# Minibinder mutants against a clostridial Lrp/AsnC regulator

The target is an Lrp/AsnC family transcriptional regulator from Clostridia.

Target sequence: MDEIDKKILKTLQHNGRVSIKDLSAQINLTPPAVSERIKRLENQGIILGYTAIIDTQKIGLSILALINVSMRADKHKEFYKFIRSLDSVTECYHVTGAYCMVVTVYCKSMTDLEHVINLVQQYGDTNTLLVLSRPISQRPFF

Starting binder: RHHVEIALSQAKAIKRQVDAIFDPSSEAGKAAFAAGLKAFLAANGVDEKSDEDDYYRVRRQFVTERRFLKLRQQNAAEDAIEFLELLLKALQ

Predicted starting complex, target first:
């Protein structure tokens, strides 16, 4: 991956809907040259996909929490299957330290969050961090 | 007991095959991407001769949909392995 590829990735992170024409002009390459680079980045799995950035509070998902879970290793596969079934869970990280998993949860209410916490507690001890704000959201890499 | 062991071995082989068709460095993965893209473009009325912005709009959709398909198929293959492992343990 060279410096031109990085410029393409940076632009796509700011505007995933940028046209080949506009991107070609910004980078000073021909449309076929830019097209071939994007195809390669997609074929190689460097670009995984394109999606919208959503304000979760405006769609009623006002509660964001990080649930830390400590459980025995032999429960991990069962836990993954369970977590995949929960619509409120958007991420699950297998981590090092005092806990083994961190689960990201978006809920419409504290009642819904309590329900999720109770279900997760069947697998082990939990420590829930209620997110008050996100001073820095995910920013483009590079 | 013996039949479950054979089924578990077959489920693990299927999991390796699923992983291979989504691996961009494998020949199976490259072929699966190309065949899927061709079918997806055709279903959306687009080909390599279409306007470049129309082509890339549909190509971007394919890349995104394929990511979700990968996750679904890999999870299903792992669930099959887990079920057979539990069944084998119960027969011991």
């Amino acid at each position: 991956m060279d410096e031109i590829d990085k410029k393409i990735l940076k632009t796509l992170q700011h505007n995933g809907r940028v046209s080949i024409k506009d991107l070609s002009a910004q980078i000073n390459l021909t449309p076929p040259a830019v097209s071939e680079r994007i195809k390669r980045l997609e074929n190689q799995g460097i670009i995984l996909g394109y999606t919208a950035i959503i304000d979760t509070q405006k769609i009623g998902l006002s509660i964001l929490a990080l649930i830390n879970v400590s459980m025995r290793a032999d429960k991990h596969k069962e836990f993954y299957k369970f977590i995949r079934s929960l619509d409120s869970v958007t991420e699950c990280y297998h981590v090092t330290g005092a806990y083994c998993m961190v689960v990201t949860v978006y809920c419409k209410s504290m009642t819904d969050l309590e329900h999720v916490i109770n279900l997760v507690q069947q697998y082990g001890d939990t420590n829930t961090l209620l997110v008050l704000s996100r001073p820095i959201s995910q920013r483009p890499f590079f | 007991r013996h039949h479950v062991e054979i089924a578990l071995s077959q489920a693990k082989a299927i999991k390796r095959q699923v992983d291979a068709i989504f691996d961009p460095s494998s020949e199976a993965g490259k072929a699966a991407f190309a065949a899927g893209l061709k079918a997806f473009l055709a279903a959306n009325g687009v080909d390599e001769k279409s306007d470049e912005d129309d082509y890339y709009r549909v190509r971007r959709q394919f890349v995104t949909e394929r990511r979700f398909l990968k996750l679904r198929q890999q999870n299903a293959a792992e669930d099959a392995i887990e079920f057979l492992e539990l069944l084998l343990k119960a027969l011991q």

All structures and changes in binding described here come from computation, not experiment.

## E82D

Binder E82, in helix 3, rests against target K77. Shortening it to aspartate is expected to enhance affinity, and the mutant becomes the working design. D82 forms salt bridges with target K77 and K81, while binder Y56 shifts its packing from target S35 to I38. The shorter side chain may simply fit better here, so the gain need not come from charge.

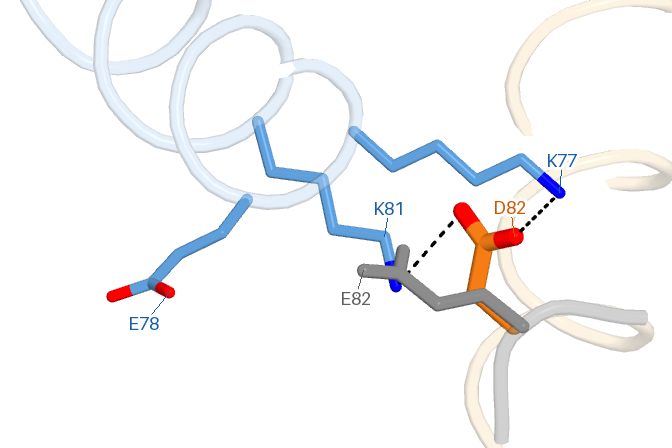
E82D beside target K77, E78 and K81, with the old side chain gray, the new one orange and target residues blue. The close-ups each come from a single predicted structure, whose polar contacts are dashed; the text goes by what most predictions agree on, which may be fewer bonds.

## P24N/D79Q

Binder loop residue P24 touches target Q44, while binder D79 lies against target K81 and pairs with R84. The predicted effect of replacing both is negative, so the working design stands. N24 hydrogen-bonds to the backbone of target N43, but Q79 has no lasting contact. The lost salt bridge may contribute, though this mutant cannot separate the mutations.

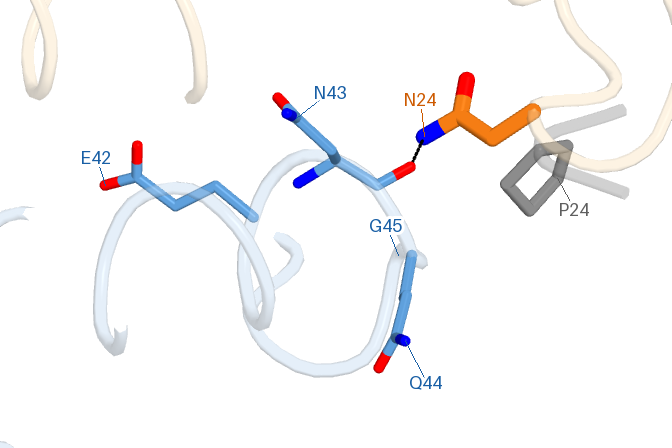
P24N beside target E42, N43, Q44 and G45.

## D53E/R67H

In helix 3, binder D53 hydrogen-bonds to the backbone of target I20, and binder R67 leans on target L48. Together the mutations are predicted to be helpful, and both are kept. H67 still meets L48, while E53 touches target S19 and bonds to the backbone of K21 as well as I20. Binder D82 lets go of target K81. Glutamate's extra reach is a plausible reason for the gain, although neither mutation is isolated here.

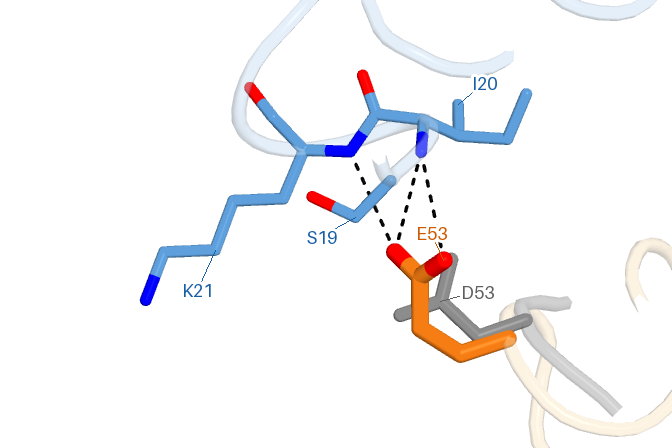
D53E with target S19, I20 and K21.

## E53V/H67Y

This mutant replaces the glutamate bonded to the target backbone at I20 and K21, and the histidine against target L48. Expected affinity stays about level, and neither mutation is adopted. V53 makes no stable contact, Y67 stays on L48, and binder D79 gains contact with target K81. Other changes may offset the lost hydrogen bonds, but the contacts do not settle this.

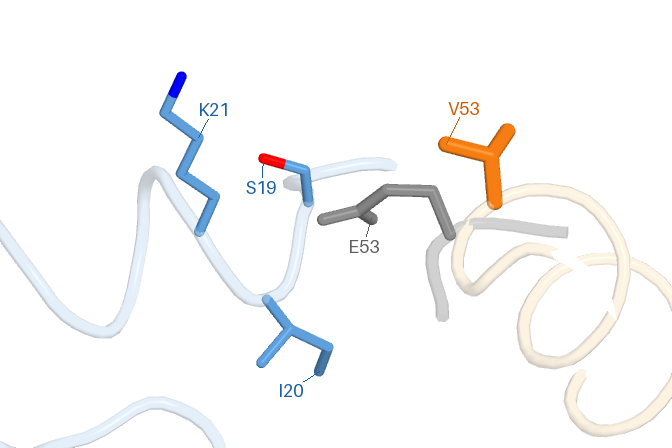
E53V with target S19, I20 and K21.

## F33Y

Binder F33, in helix 2, only grazes target E42 and N43. Adding a hydroxyl is predicted to be harmful, so phenylalanine stays. Y33 settles against N43, but binder R59 loses its hydrogen bond to that residue and gains one to the backbone of target S35. Binder Y55 also leaves target K39. The new contact seems to come at the expense of more useful ones.

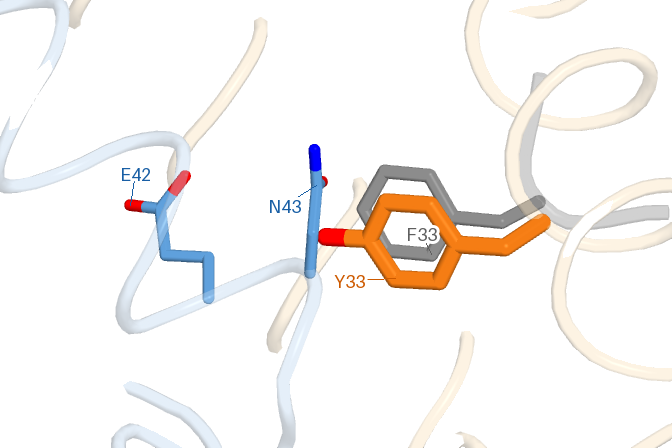
F33Y next to target E42 and N43.

## E53L

Here binder E53, which touches target S19 and bonds to the I20 and K21 backbone, changes alone. Leucine is expected to reduce affinity and is not kept. L53 merely brushes S19. A hydrocarbon side chain cannot accept hydrogen bonds from backbone amides, which probably explains the loss.

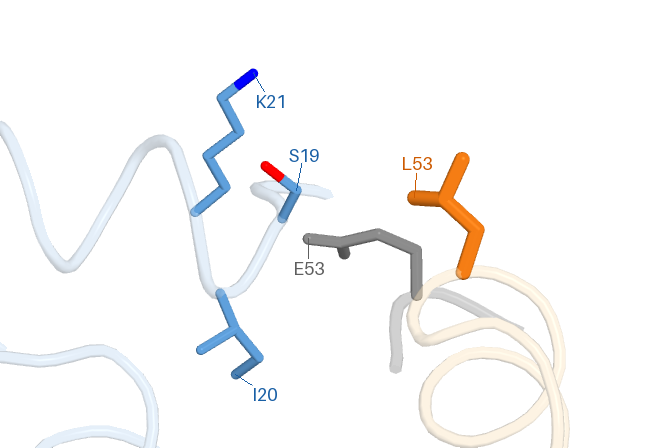
E53L with target S19, I20 and K21.

## Y55E/R60W

Binder Y55 lies against target K39, and binder R60 bonds to the backbone of target G16 and V18 while resting on Y50. The predicted effect is strongly negative, and both mutations are dropped. The mutant cannot be placed reliably on the target. Tryptophan probably cannot reproduce arginine's hydrogen bonds, and glutamate lacks tyrosine's flat packing surface, but either mutation or both could be responsible.

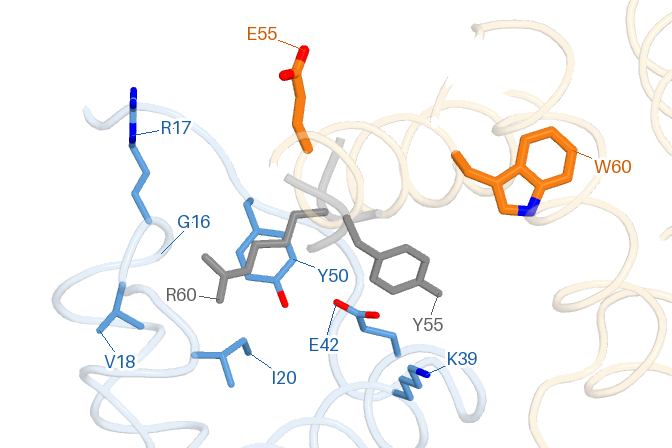
Y55E/R60W overlaid on the earlier design's pose, with target residues including G16, V18, K39 and Y50.

## P24N

The binder proline touching target Q44 now changes on its own. The mutation is predicted to be harmless but brings no gain, so P24 remains. N24 again bonds to the backbone of target N43, apparently an even trade for the proline's contact.

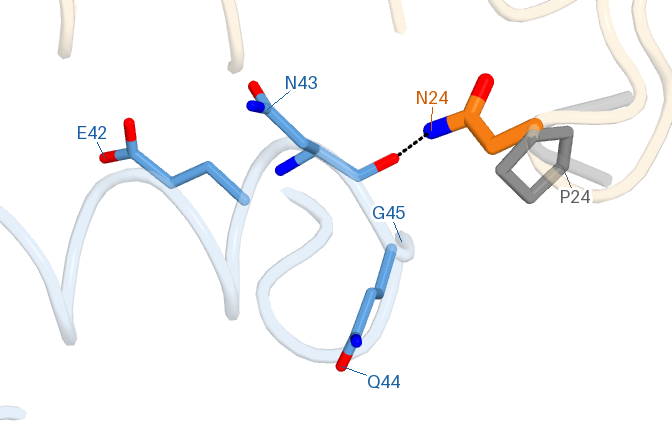
P24N near target E42, N43, Q44 and G45.

## R59D

Binder R59 lies along target K39, forms a salt bridge with E42 and hydrogen-bonds to N43. Aspartate is expected to reduce affinity sharply, and the working design keeps arginine. No dependable bound structure emerges. A short acidic side chain would probably fall short of these partners and repel E42.

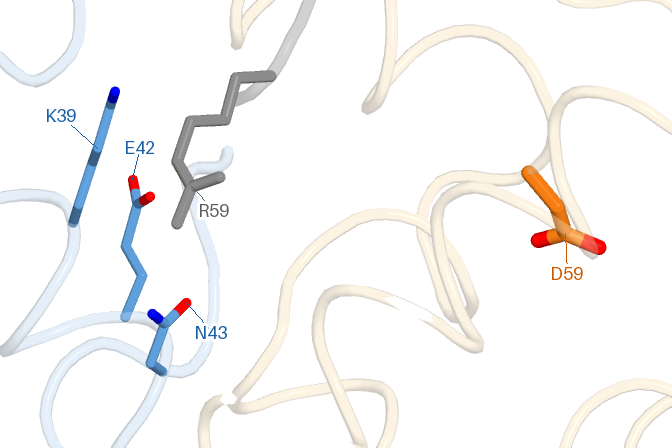
R59D overlaid on the earlier design's pose, with target K39, E42 and N43.

## Y56M

Binder Y56 sits among target I20, S35 and K39, hydrogen-bonding to S35 and K39. Methionine has a positive predicted effect and joins the working design. M56 gives up the hydrogen bonds but keeps the packing and extends it to target I38. Nearby, binder E52 leaves target I20 and bonds to S35, and binder R59 packs against target E42. A flexible nonpolar chain seems to suit this isoleucine-lined patch better than a rigid ring.

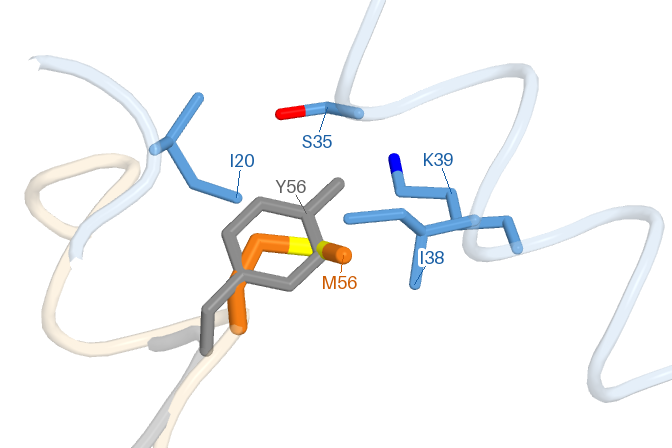
Y56M among target I20, S35, I38 and K39.

## R59W

Tryptophan replaces the binder arginine that engages target K39, E42 and N43. It is predicted to be very harmful and is set aside. The model offers no trustworthy placement from which to read contacts. Taken with R59D, this suggests that the site needs arginine's positive charge, reach and hydrogen bonding, and that bulk is no substitute.

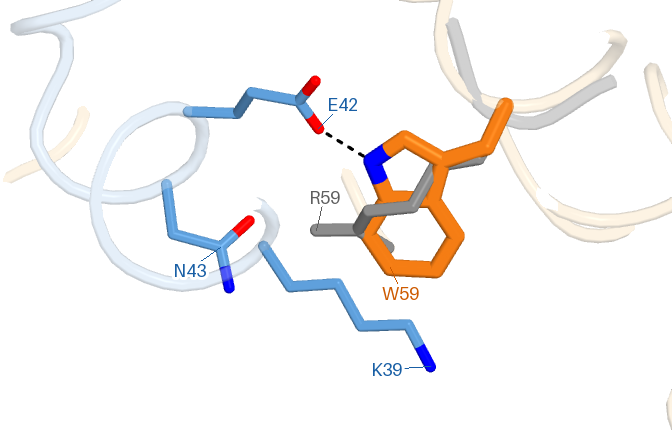
R59W with target K39, E42 and N43.

## M56N

Binder M56 nestles against target I20, S35, I38 and K39. With asparagine there, the predicted effect is strongly negative, so methionine stays. The binding arrangement becomes uncertain. Asparagine is probably too short and polar to cover the surface that methionine and tyrosine both occupy.

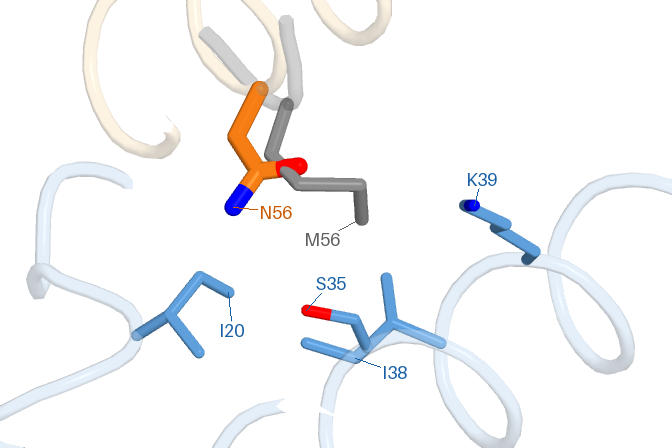
M56N overlaid on the earlier design's pose, with target I20, S35, I38 and K39.

## H67R

Binder H67, against target L48, reverts to the starting arginine. The predicted effect is neutral, and histidine is retained. R67 covers the same leucine, so either side chain appears adequate. This also suggests that D53E supplied most of the gain in D53E/R67H.

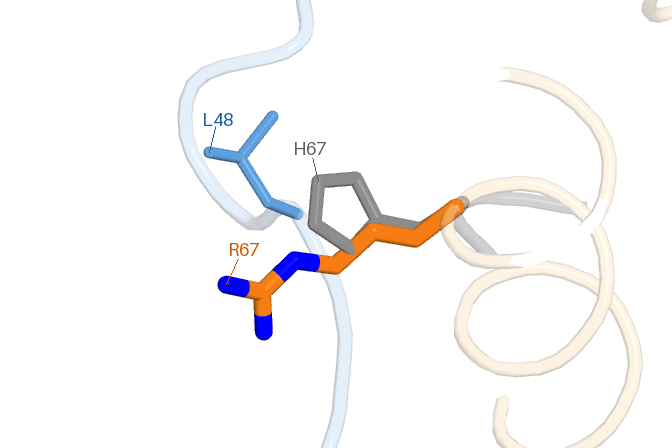
H67R against target L48.

## D79Q

Binder D79 forms a salt bridge with target R84. Changing it alone is expected to leave affinity much the same, and aspartate stays. Q79 hardly reaches R84, while binder F33 gains contact with target N43. The salt bridge appears dispensable here. The predicted loss for P24N/D79Q may therefore reflect the combination or its earlier background.

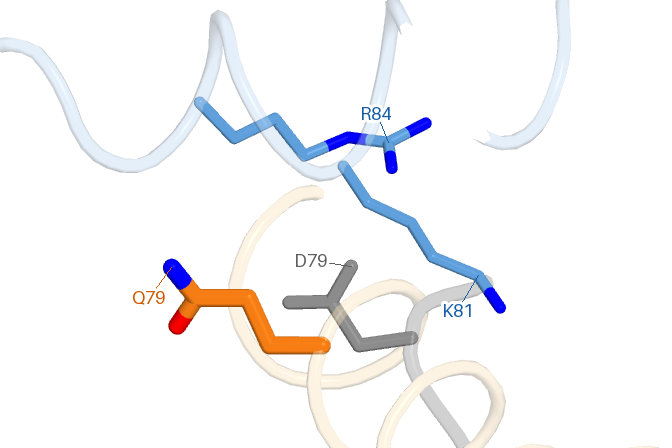
D79Q near target K81 and R84.

## F83D

Binder F83, late in helix 3, has no consistent contact with the target. Aspartate is predicted to be helpful and is carried forward. D83 lies against target K81 and forms a salt bridge with it. An acid likely suits this basic stretch of the target better than an unengaged aromatic ring.

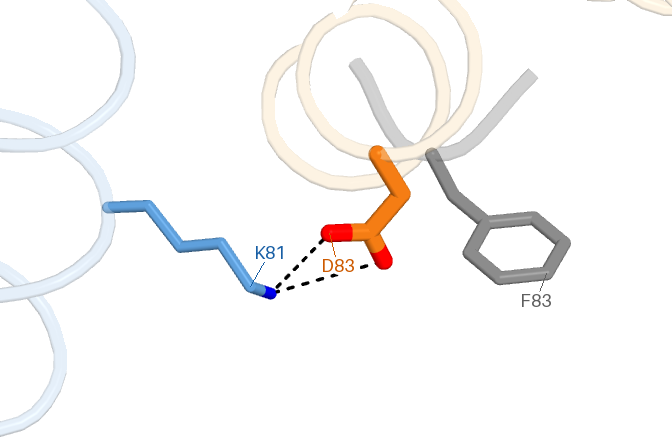
F83D beside target K81.

## V63Y

Binder V63 rests on target E42. Tyrosine is expected to reduce affinity greatly, so valine remains. Y63 adds a hydrogen bond to the E42 backbone and touches target L48, but binder P24 leaves target Q44 and binder R59 loses its bond to the backbone of target K39. The ring may be too large for the space, disturbing its neighbors despite its own new contacts.

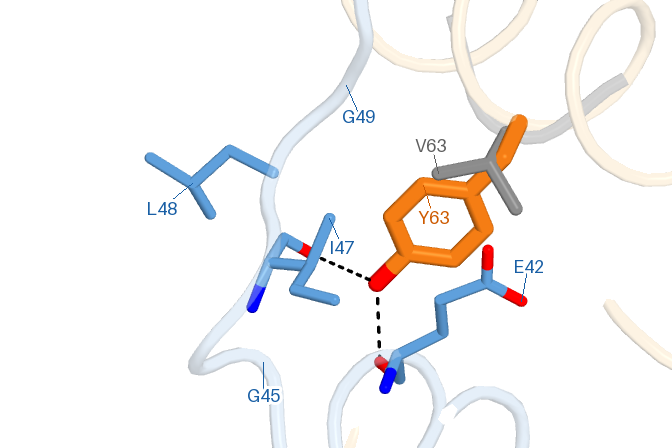
V63Y with target E42, G45, I47, L48 and G49.

## D82A

In the working design, binder D82 now touches target K77 and pairs with R84. The predicted effect of alanine is positive, and the mutation is kept. A82 still meets K77 but forms no salt bridge. Binder N75 gains a hydrogen bond to target R84, and binder D79 packs against target K81. As with E82D, a smaller side chain is favored, perhaps because it lets the helix settle against the target.

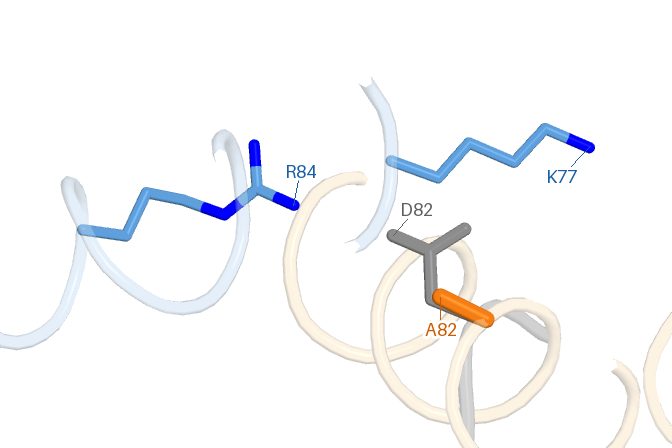
D82A with target K77 and R84.

## E52K/F68Y

Binder E52 touches target P31 and hydrogen-bonds to S35, whereas binder F68 has no regular partner on the target. The pair of mutations is predicted to be very harmful and is not adopted. Neither new residue holds a contact, the binder shifts, and its R60 loses the bonds to the backbone of target G16 and V18. Charge reversal at position 52 is a plausible cause, but F68Y cannot be excluded.

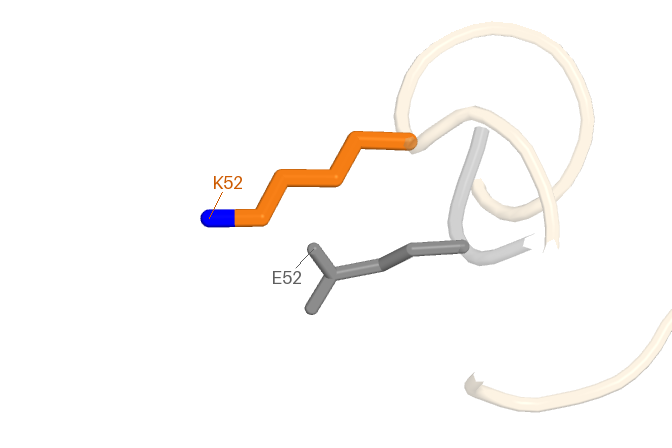
E52K, with the old binder overlaid on the new pose and no target residue near enough to draw.

## The resulting design

The best design overall carries D53E/Y56M/R67H/D82A/F83D as accumulated mutations, with position 82 passing from glutamate through aspartate to alanine. It is predicted to bind far better than the starting binder, and its interface is modelled with confidence.

Final sequence: RHHVEIALSQAKAIKRQVDAIFDPSSEAGKAAFAAGLKAFLAANGVDEKSDEEDYMRVRRQFVTERHFLKLRQQNAAEDAIADLELLLKALQ

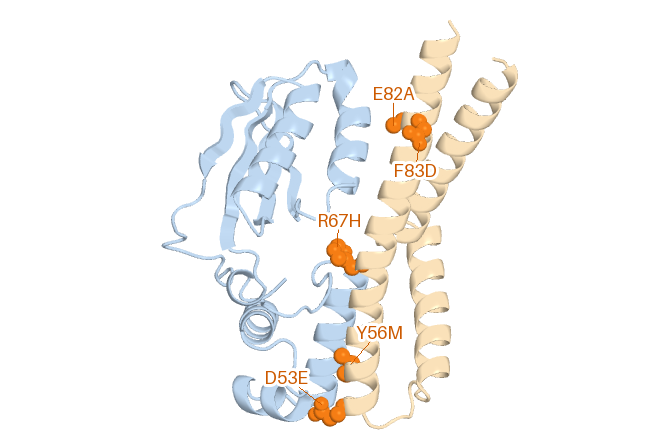
The whole final complex, with the target pale blue, the binder pale orange and side chains that differ from the start as orange spheres.

## What this target wants from a binder

The predictions favor an interface carried by binder helix 3. At its center, they prefer a flexible hydrophobic residue at position 56 against target I20 and I38, arginine at 59 facing target E42 and N43, and a compact residue such as valine at 63. Glutamate at 53 suits the target backbone at I20 and K21. Binder E52, Y55 and R60 also look worth keeping, though each was changed only alongside another residue.

Opposite target K77, K81 and R84, the predictions favor a small residue at binder position 82 and an acid at 83. Positions 24, 67 and 79 tolerate the single substitutions tried.

They disfavor a short polar residue at 56, an acid or bulky aromatic at 59, leucine at 53, and tyrosine at 33 or 63, where added contacts appear to displace more valuable ones.